# Nanobody design against a DUF1801 domain-containing protein

The target, a DUF1801 domain-containing protein from Actinomycetota: MDFIERLDEPQRTEIRRVHDLITTVAPDLEVEAGEKIIGYGPYHYRYASGREGDAHLIGLAPRKGSISLYVSCTKDGAYLAESYVDRLPKASIGKSCVRFKRTSDLDLAILRELIAEAARLGPPYVATP

The starting nanobody, numbered sequentially along the chain: QVQLVESGGGLVQAGGSLRLSCAASGSISAFPVMGWYRQAPGKQRELVAAIYLDGDIEYADSVKGRFTLSRDNAKNTVYLQMNSLKPEDTAVYYCNVYIGRDYWGQGTQVTVSS

Computed backbone of the complex, before any changes:
């Protein structure tokens, strides 16, 4: 896709690897690229406060010197990504953000597991008809 | 959905300063990416500065050290403080926020005279 093709190396290869992992694990998520981020699984959210908007279940952003993977999912009232902090020790994890320098720093089987679980759980705060 | 209102542009002499504001309509708690782009006549739109959800900020090399991006979540507003302005900073500046998709402001003209 054009977003990935416009990146300089080594980021292009690293982002393509994560992108391919997401699309392989969760093929039903629609892919939408923005200016700085690739979104996967668009949805509409509505908080109890009445605040609402559009988001993606998963987001992938190339950063200077790092990669950010945003996982919107919650499980048992907490961000799903935070439950992986001990299994992805070279990533910096806070709230919905998993940040790492390169894919070789991670166990990609664990990253795949996170993506698969996010796809199974689905987006938070979706209004029910 | 999200509407963006930009302000703070205008005409300034080289070496001067301007502060751009972008207020988002509606309620926001955190945007994954917020920032500013600019487009000079005959040129492609380019990133000026972006702030990510985790607070990290990316600046274009041409503005680093002169421009400062900040965010006030209570006011749903992002600011671009532009110091030591040069004629090559002359452009239309666009606020951008990403939440589900990219939203763009109408653009505000900044003109730096020599």
């Amino acid at each position: 896709m054009d977003f990935i093709e416009r990146l300089d190396e080594p980021q292009r290869t690293e982002i393509r690897r994560v992108h391919d992992l997401i699309t392989t694990v969760a093929p039903d998520l629609e892919v939408e690229a923005g200016e700085k981020i690739i979104g996967y699984g668009p949805y509409h959210y509505r908080y109890a406060s009445g605040r609402e908007g559009d988001a993606h279940l998963i987001g992938l952003a190339p950063r200077k010197g790092s990669i950010s993977l945003y996982v919107s999912c919650t499980k048992d009232g907490a961000y799903l990504a935070e439950s992986y902090v001990d299994r992805l020790p070279k990533a910096s994890i806070g709230k919905s953000c998993v940040r790492f320098k390169r894919t070789s720093d991670l166990d990609l089987a664990i990253l795949r597991e996170l993506i698969a679980e996010a796809a199974r759980l689905g987006p938070p705060y979706v209004a029910t008809p | 959905q999200v509407q963006l209102v930009e302000s703070g542009g205008g005409l300034v002499q080289a070496g001067g300063s301007l502060r751009l504001s972008c207020a988002a309509s509606g309620s926001i708690s955190a945007f994954p990416v917020m920032g500013w782009y600019r487009q000079a006549p005959g040129k492609q739109r380019e990133l000026v500065a972006a702030i990510y959800l985790d607070g990290d900020i990316e600046y274009a090399d041409s503005v680093k050290g002169r421009f400062t991006l900040s965010r006030d979540n209570a006011k749903n507003t992002v600011y671009l403080q532009m110091n030591s302005l040069k004629p090559e900073d002359t452009a239309v500046y666009y606020c951008n926020v990403y939440i589900g998709r990219d939203y763009w402001g109408q653009g505000t003209q900044v003109t730096v005279s020599s």

All structures and binding effects here are predictions; none come from measurements.

## Leu53Glu/Gly100His

The binder's Leu53, in CDR2, rests against target Tyr70, while its CDR3 Gly100 grazes target Glu32, Asp54 and His56. Do these changes hurt predicted binding?

Yes, they hurt it, and the starting design remains the incumbent. The candidate has no reliable pose. A charge may be unwelcome against the tyrosine ring, but either change could be responsible.

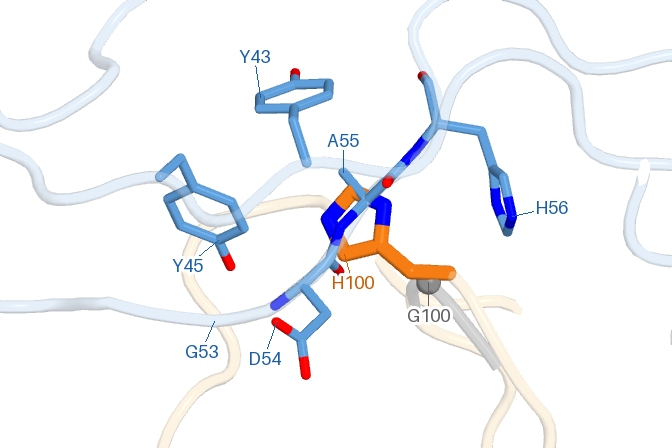
Gly100His overlaid on the earlier pose near target Asp54 and His56, with the old residue gray, the new orange and target residues blue. Here and below, any dashes link polar atoms that lie close in one sampled model; some don't hold up in repeat predictions, and the text doesn't count them.

## Pro32Leu/Val33Leu/Tyr52Ile/Asp102Leu

In CDR1, binder Pro32 brushes target Tyr70 and binder Val33 meets target Lys36. The binder's Tyr52 lies against target Arg63, and its Asp102 contacts target Gly34 and Glu35, hydrogen-bonding to the latter's backbone. Does predicted binding go down?

Yes, it goes down, and the pose becomes uncertain. Leucine cannot supply aspartate's side-chain hydrogen bond, and isoleucine lacks tyrosine's flat face, but the individual costs are unknown.

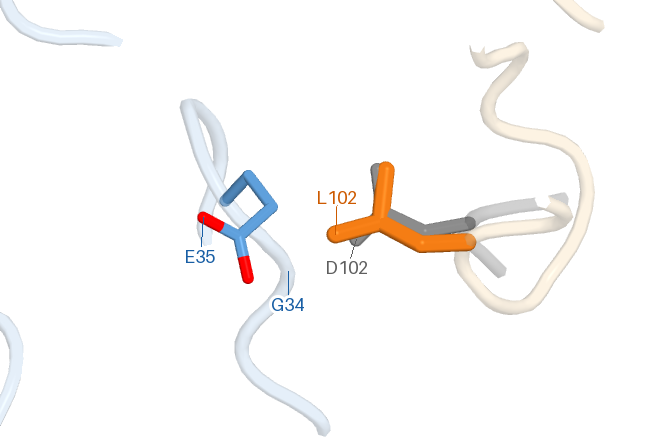
Asp102Leu overlaid on the earlier pose beside target Gly34 and Glu35.

## Gly100Arg/Arg101Asn

Binder Gly100 only skims the target, and its CDR3 neighbor Arg101 makes no lasting contact. Is this candidate a predicted downgrade from the incumbent?

No, it is essentially a lateral move and is not kept. The binder's Arg100 forms a salt bridge with target Glu32 and touches target Pro42, Asp54 and His56, while its Asn101 stays free. These added contacts bring no evident net benefit.

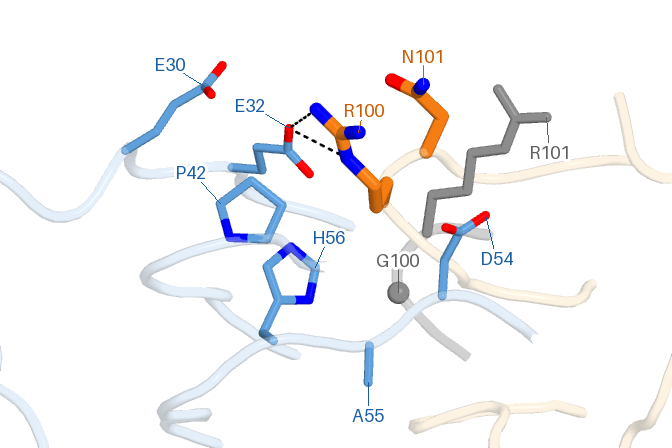
Gly100Arg/Arg101Asn with target Glu32, Pro42, Asp54 and His56.

## Leu53Pro

Binder Leu53 sits against target Tyr70. Is proline here predicted to be harmful or helpful?

Helpful, apparently, and this candidate becomes the incumbent. Proline keeps the Tyr70 contact. Binder Tyr52 now also reaches target Ala61, and binder Ser29 hydrogen-bonds to the backbone of target Asp54. Proline's ring may hold CDR2 in a shape that seats the nanobody better.

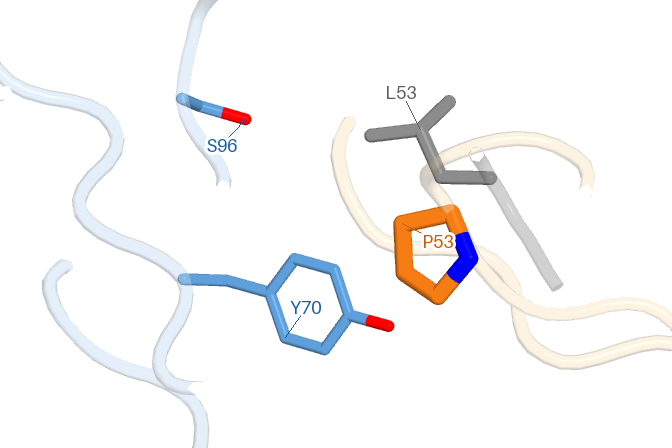
Leu53Pro beside target Tyr70 and Ser96.

## Ile99Phe

The binder's Ile99, in CDR3, leans on target Asp54. Does phenylalanine hurt modelled binding?

No, it is essentially unchanged, so isoleucine stays. The ring hardly reaches target Asp54, which gains a salt bridge with binder Arg101 but loses its hydrogen bond to binder Ser29. Binder Val33 also leaves target Lys36, and binder Asp54 leaves target Tyr70. Gains and losses may cancel.

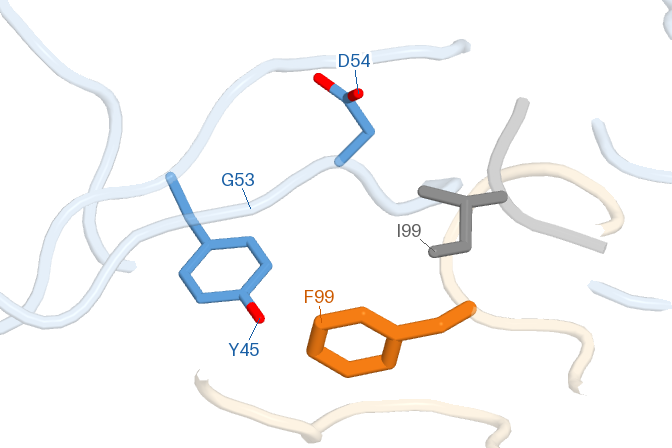
Ile99Phe near target Tyr45, Gly53 and Asp54.

## Ser27Lys/Phe31Leu/Tyr52Lys/Pro53Ser

In CDR1, binder Ser27 touches target Gly53, and binder Phe31 nestles among target His56, Ile58, Tyr70, Val71 and Ser72. In CDR2, binder Tyr52 spans target Lys36, Ala61 and Arg63, while binder Pro53 meets target Tyr70. Does predicted binding fall?

Yes, it falls sharply, with no dependable pose. Losing aromatic surface, loosening CDR2 and placing lysine beside positive target residues are all plausible causes that this candidate cannot separate.

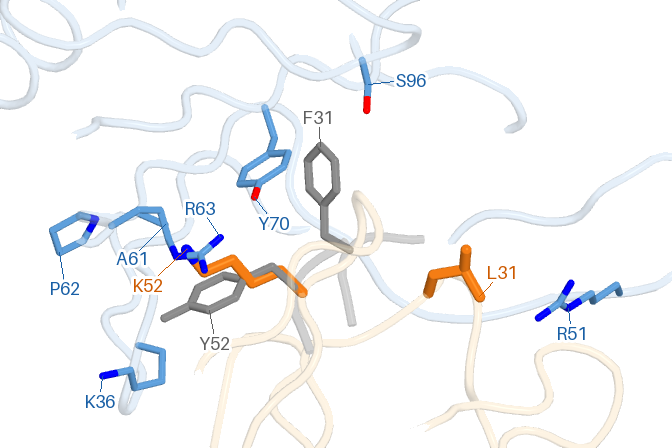
Phe31Leu and Tyr52Lys overlaid on the earlier pose near target Lys36, Arg63 and Tyr70.

## Ser29Lys

Binder Ser29, in CDR1, hydrogen-bonds to the backbone of target Asp54. Should lysine be considered a predicted downgrade?

No, it is about level, and serine stays. Lysine merely brushes target Glu52, and binder Phe31 loses contact with target His56, Tyr70 and Val71. That these losses cost so little suggests CDR1 can sit in more than one way.

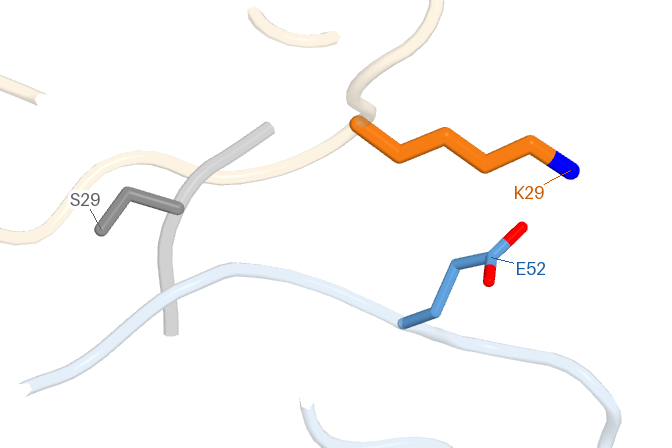
Ser29Lys near target Glu52, with the old binder overlaid on the new pose.

## Val33Leu

Binder Val33 touches target Lys36 and Ile37. Is leucine, on its own, harmful or helpful in the model?

Neither, apparently, and valine is retained. Leucine meets the same residues, so this hydrophobic contact seems to tolerate extra bulk without rewarding it.

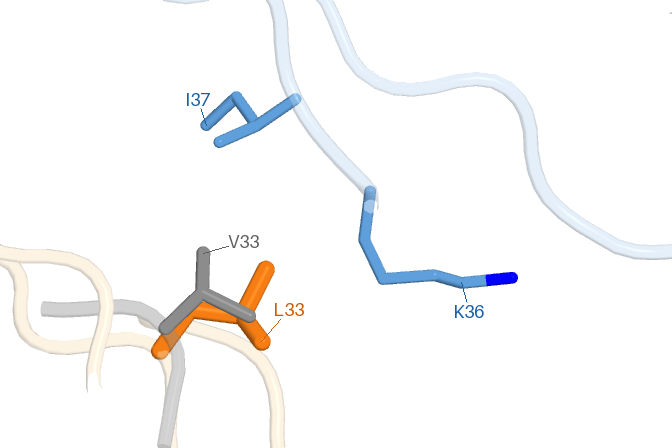
Val33Leu against target Lys36 and Ile37.

## Glu58Tyr

The binder's Glu58, in CDR2, forms a salt bridge with target Lys36. Does tyrosine hurt predicted binding?

Yes, it does, and no convincing pose emerges. The likely reason is that a neutral ring cannot replace a negative charge facing the basic patch around target Lys36 and Arg63.

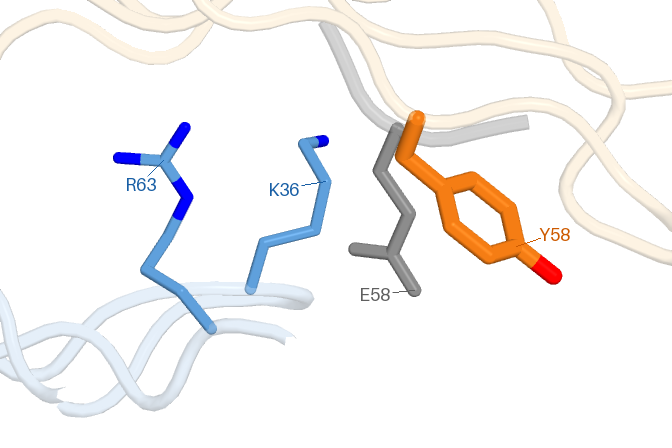
Glu58Tyr near target Lys36 and Arg63.

## Ile57Ser/Asn96Glu

Binder Ile57, in CDR2, lightly touches target Arg63, and binder Asn96, in CDR3, lightly touches target Glu35. Is binding expected to weaken?

Yes, it weakens in the model, and the pose is unresolved. The new glutamate might repel target Glu35, or serine might support CDR2 less well; such faint contacts leave the cause open.

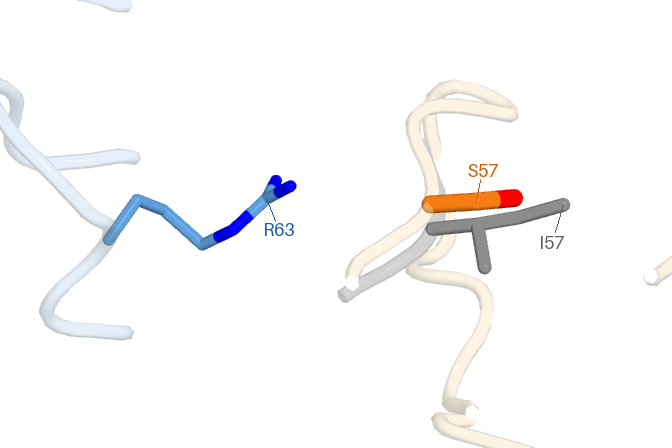
Ile57Ser beside target Arg63.

## Pro53Ile

Binder Pro53 rests on target Tyr70. Is isoleucine a predicted downgrade?

Yes, a downgrade, without a trustworthy pose. Leucine and isoleucine both trail proline despite being hydrophobic, which suggests that proline's compact shape or backbone restraint is what counts.

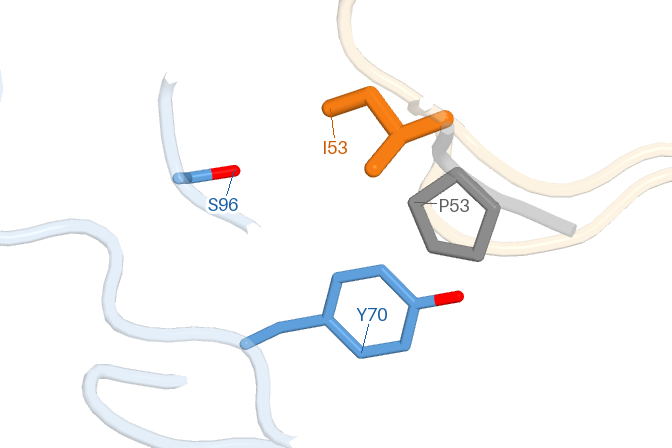
Pro53Ile beside target Tyr70 and Ser96.

## Ile28Leu

Binder Ile28, in CDR1, uses its backbone to hydrogen-bond with target Tyr45 and the backbone of target Glu52. Is leucine expected to be harmful or helpful?

Neither, apparently, so the incumbent stands. The Tyr45 bond persists, the Glu52 bond goes, and binder Phe31 picks up target Gly59. Because this position works through its backbone, a similar side chain probably matters little.

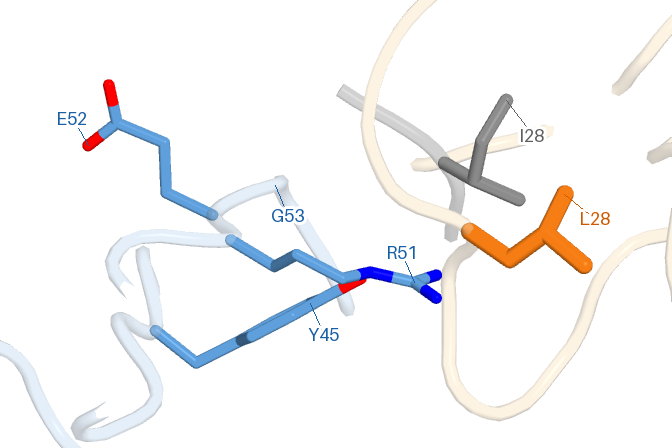
Ile28Leu near target Tyr45, Arg51, Glu52 and Gly53.

## Pro32Met/Asp56Glu/Tyr98Phe/Ile99Phe

Binder Pro32 has no stable contact in the incumbent, and binder Asp56 forms salt bridges with target Arg63 and Arg99. In CDR3, binder Tyr98 lies against target Gly34, Ile37 and His56, hydrogen-bonding to that histidine and the backbone of target Glu32. Binder Ile99 touches target Asp54. Do these changes hurt predicted binding?

No, they help greatly, and all are carried forward. The pose shifts, with binder Phe31 leaving target His56, Tyr70 and Val71 for Tyr45 and Ala55. The binder's Met32 reaches target Asp54, and its Glu56 keeps the salt bridges.

Binder Phe98 covers target Glu32, Ala33, Gly34, Ile37 and His56, while binder Phe99 covers target Pro42, Asp54, Ala55 and His56. The neighboring rings may fit the shifted pose especially well. Ile99Phe alone was neutral, so any benefit from it seems to depend on the accompanying changes.

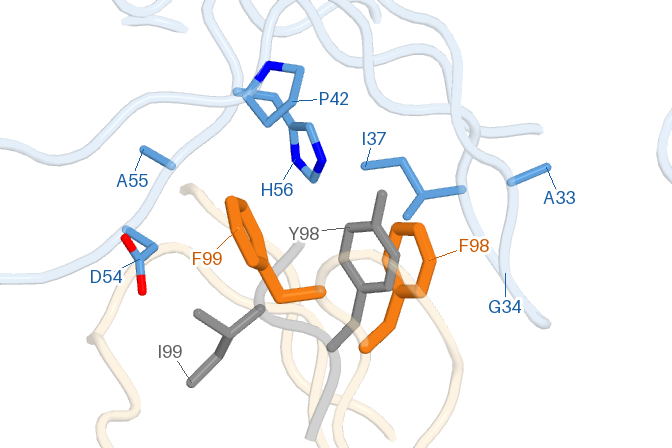
Tyr98Phe and Ile99Phe against target Gly34, Ile37, Pro42, Asp54 and His56.

## Phe98Tyr

Binder Phe98 lies across target Glu32 to Gly34, Ile37 and His56. With the hydroxyl restored, does predicted binding go down?

Yes, steeply, so phenylalanine stays. Tyrosine hydrogen-bonds to target His56 and the backbones of target Glu32 and Gly39, and binder Asp54 gains a salt bridge with target Arg63. However, binder Ser29 loses target Gly53 and Asp54, and binder Phe31 loses target Tyr45.

Accommodating the hydroxyl may pull the nanobody out of its better fit. This isolates position 98 as important in this background, and shows that extra hydrogen bonds need not improve a design.

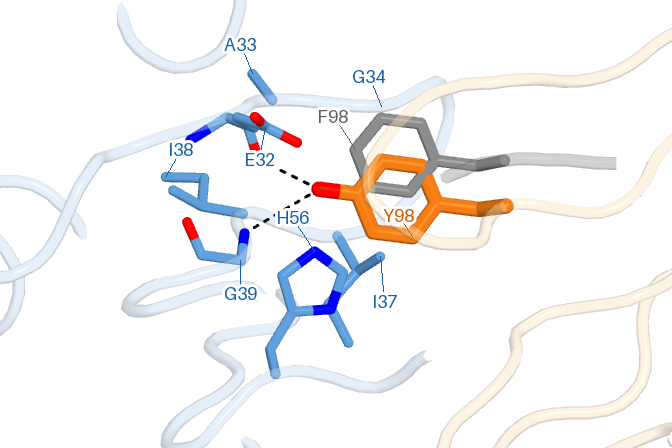
Phe98Tyr among target Glu32, Gly34, Ile37, Gly39 and His56.

## Met34Val/Tyr52Phe

Binder Met34, in CDR1, has no persistent target contact, while binder Tyr52 touches target Lys36, Ala61, Arg63 and Tyr70. Is this candidate a predicted downgrade?

No, an upgrade, and both changes are kept. The binder's Phe52 retains those contacts, and its Val34 remains off the interface. Binder Ser29 settles against target Asp54, and the backbone of binder Tyr59 hydrogen-bonds to target Lys64. Target Lys36 loses its contact with binder Val33 and its salt bridge with binder Glu58. The hydroxyl seems dispensable, but the gain could equally come from valine adjusting the nanobody's interior.

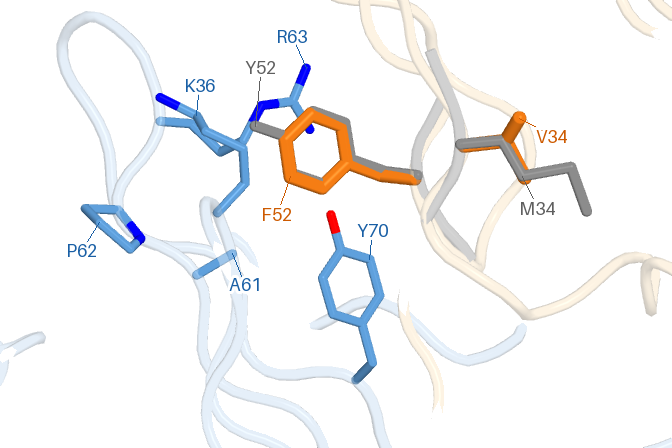
Met34Val/Tyr52Phe with target Lys36, Ala61, Arg63 and Tyr70.

## What the target wants from a binder

The best design overall carries Pro32Met/Met34Val/Tyr52Phe/Leu53Pro/Asp56Glu/Tyr98Phe/Ile99Phe. It has a confidently modelled interface and is predicted to bind far better than the start.

Its sequence: QVQLVESGGGLVQAGGSLRLSCAASGSISAFMVVGWYRQAPGKQRELVAAIFPDGEIEYADSVKGRFTLSRDNAKNTVYLQMNSLKPEDTAVYYCNVFFGRDYWGQGTQVTVSS

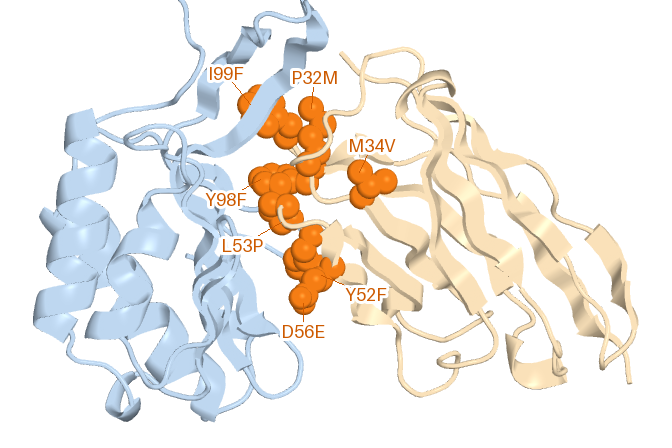
The final complex, with the target pale blue, the binder pale orange and side chains that differ from the start as orange spheres.

The predictions favor phenylalanine at binder position 98, over target Gly34, Ile37 and His56, and proline at binder position 53, against target Tyr70. These have the clearest individual support. The best design also places aromatic rings at binder positions 31, 52 and 99, facing target Tyr45, Arg63 and Pro42 respectively, though their separate contributions are less certain.

Acidic CDR2 side chains appear to suit the target's basic patch: binder Glu56 pairs with target Arg99, and binder Glu58 ends up paired with target Arg63. In the framework, binder Arg45 and Asp61 complement target Glu35 and Lys64, although neither was varied.

The predictions argue against tyrosine at binder positions 58 and 98, and against leucine or isoleucine in place of its Pro53. Binder positions 28, 29 and 33 tolerate the single changes tried but gain nothing from them.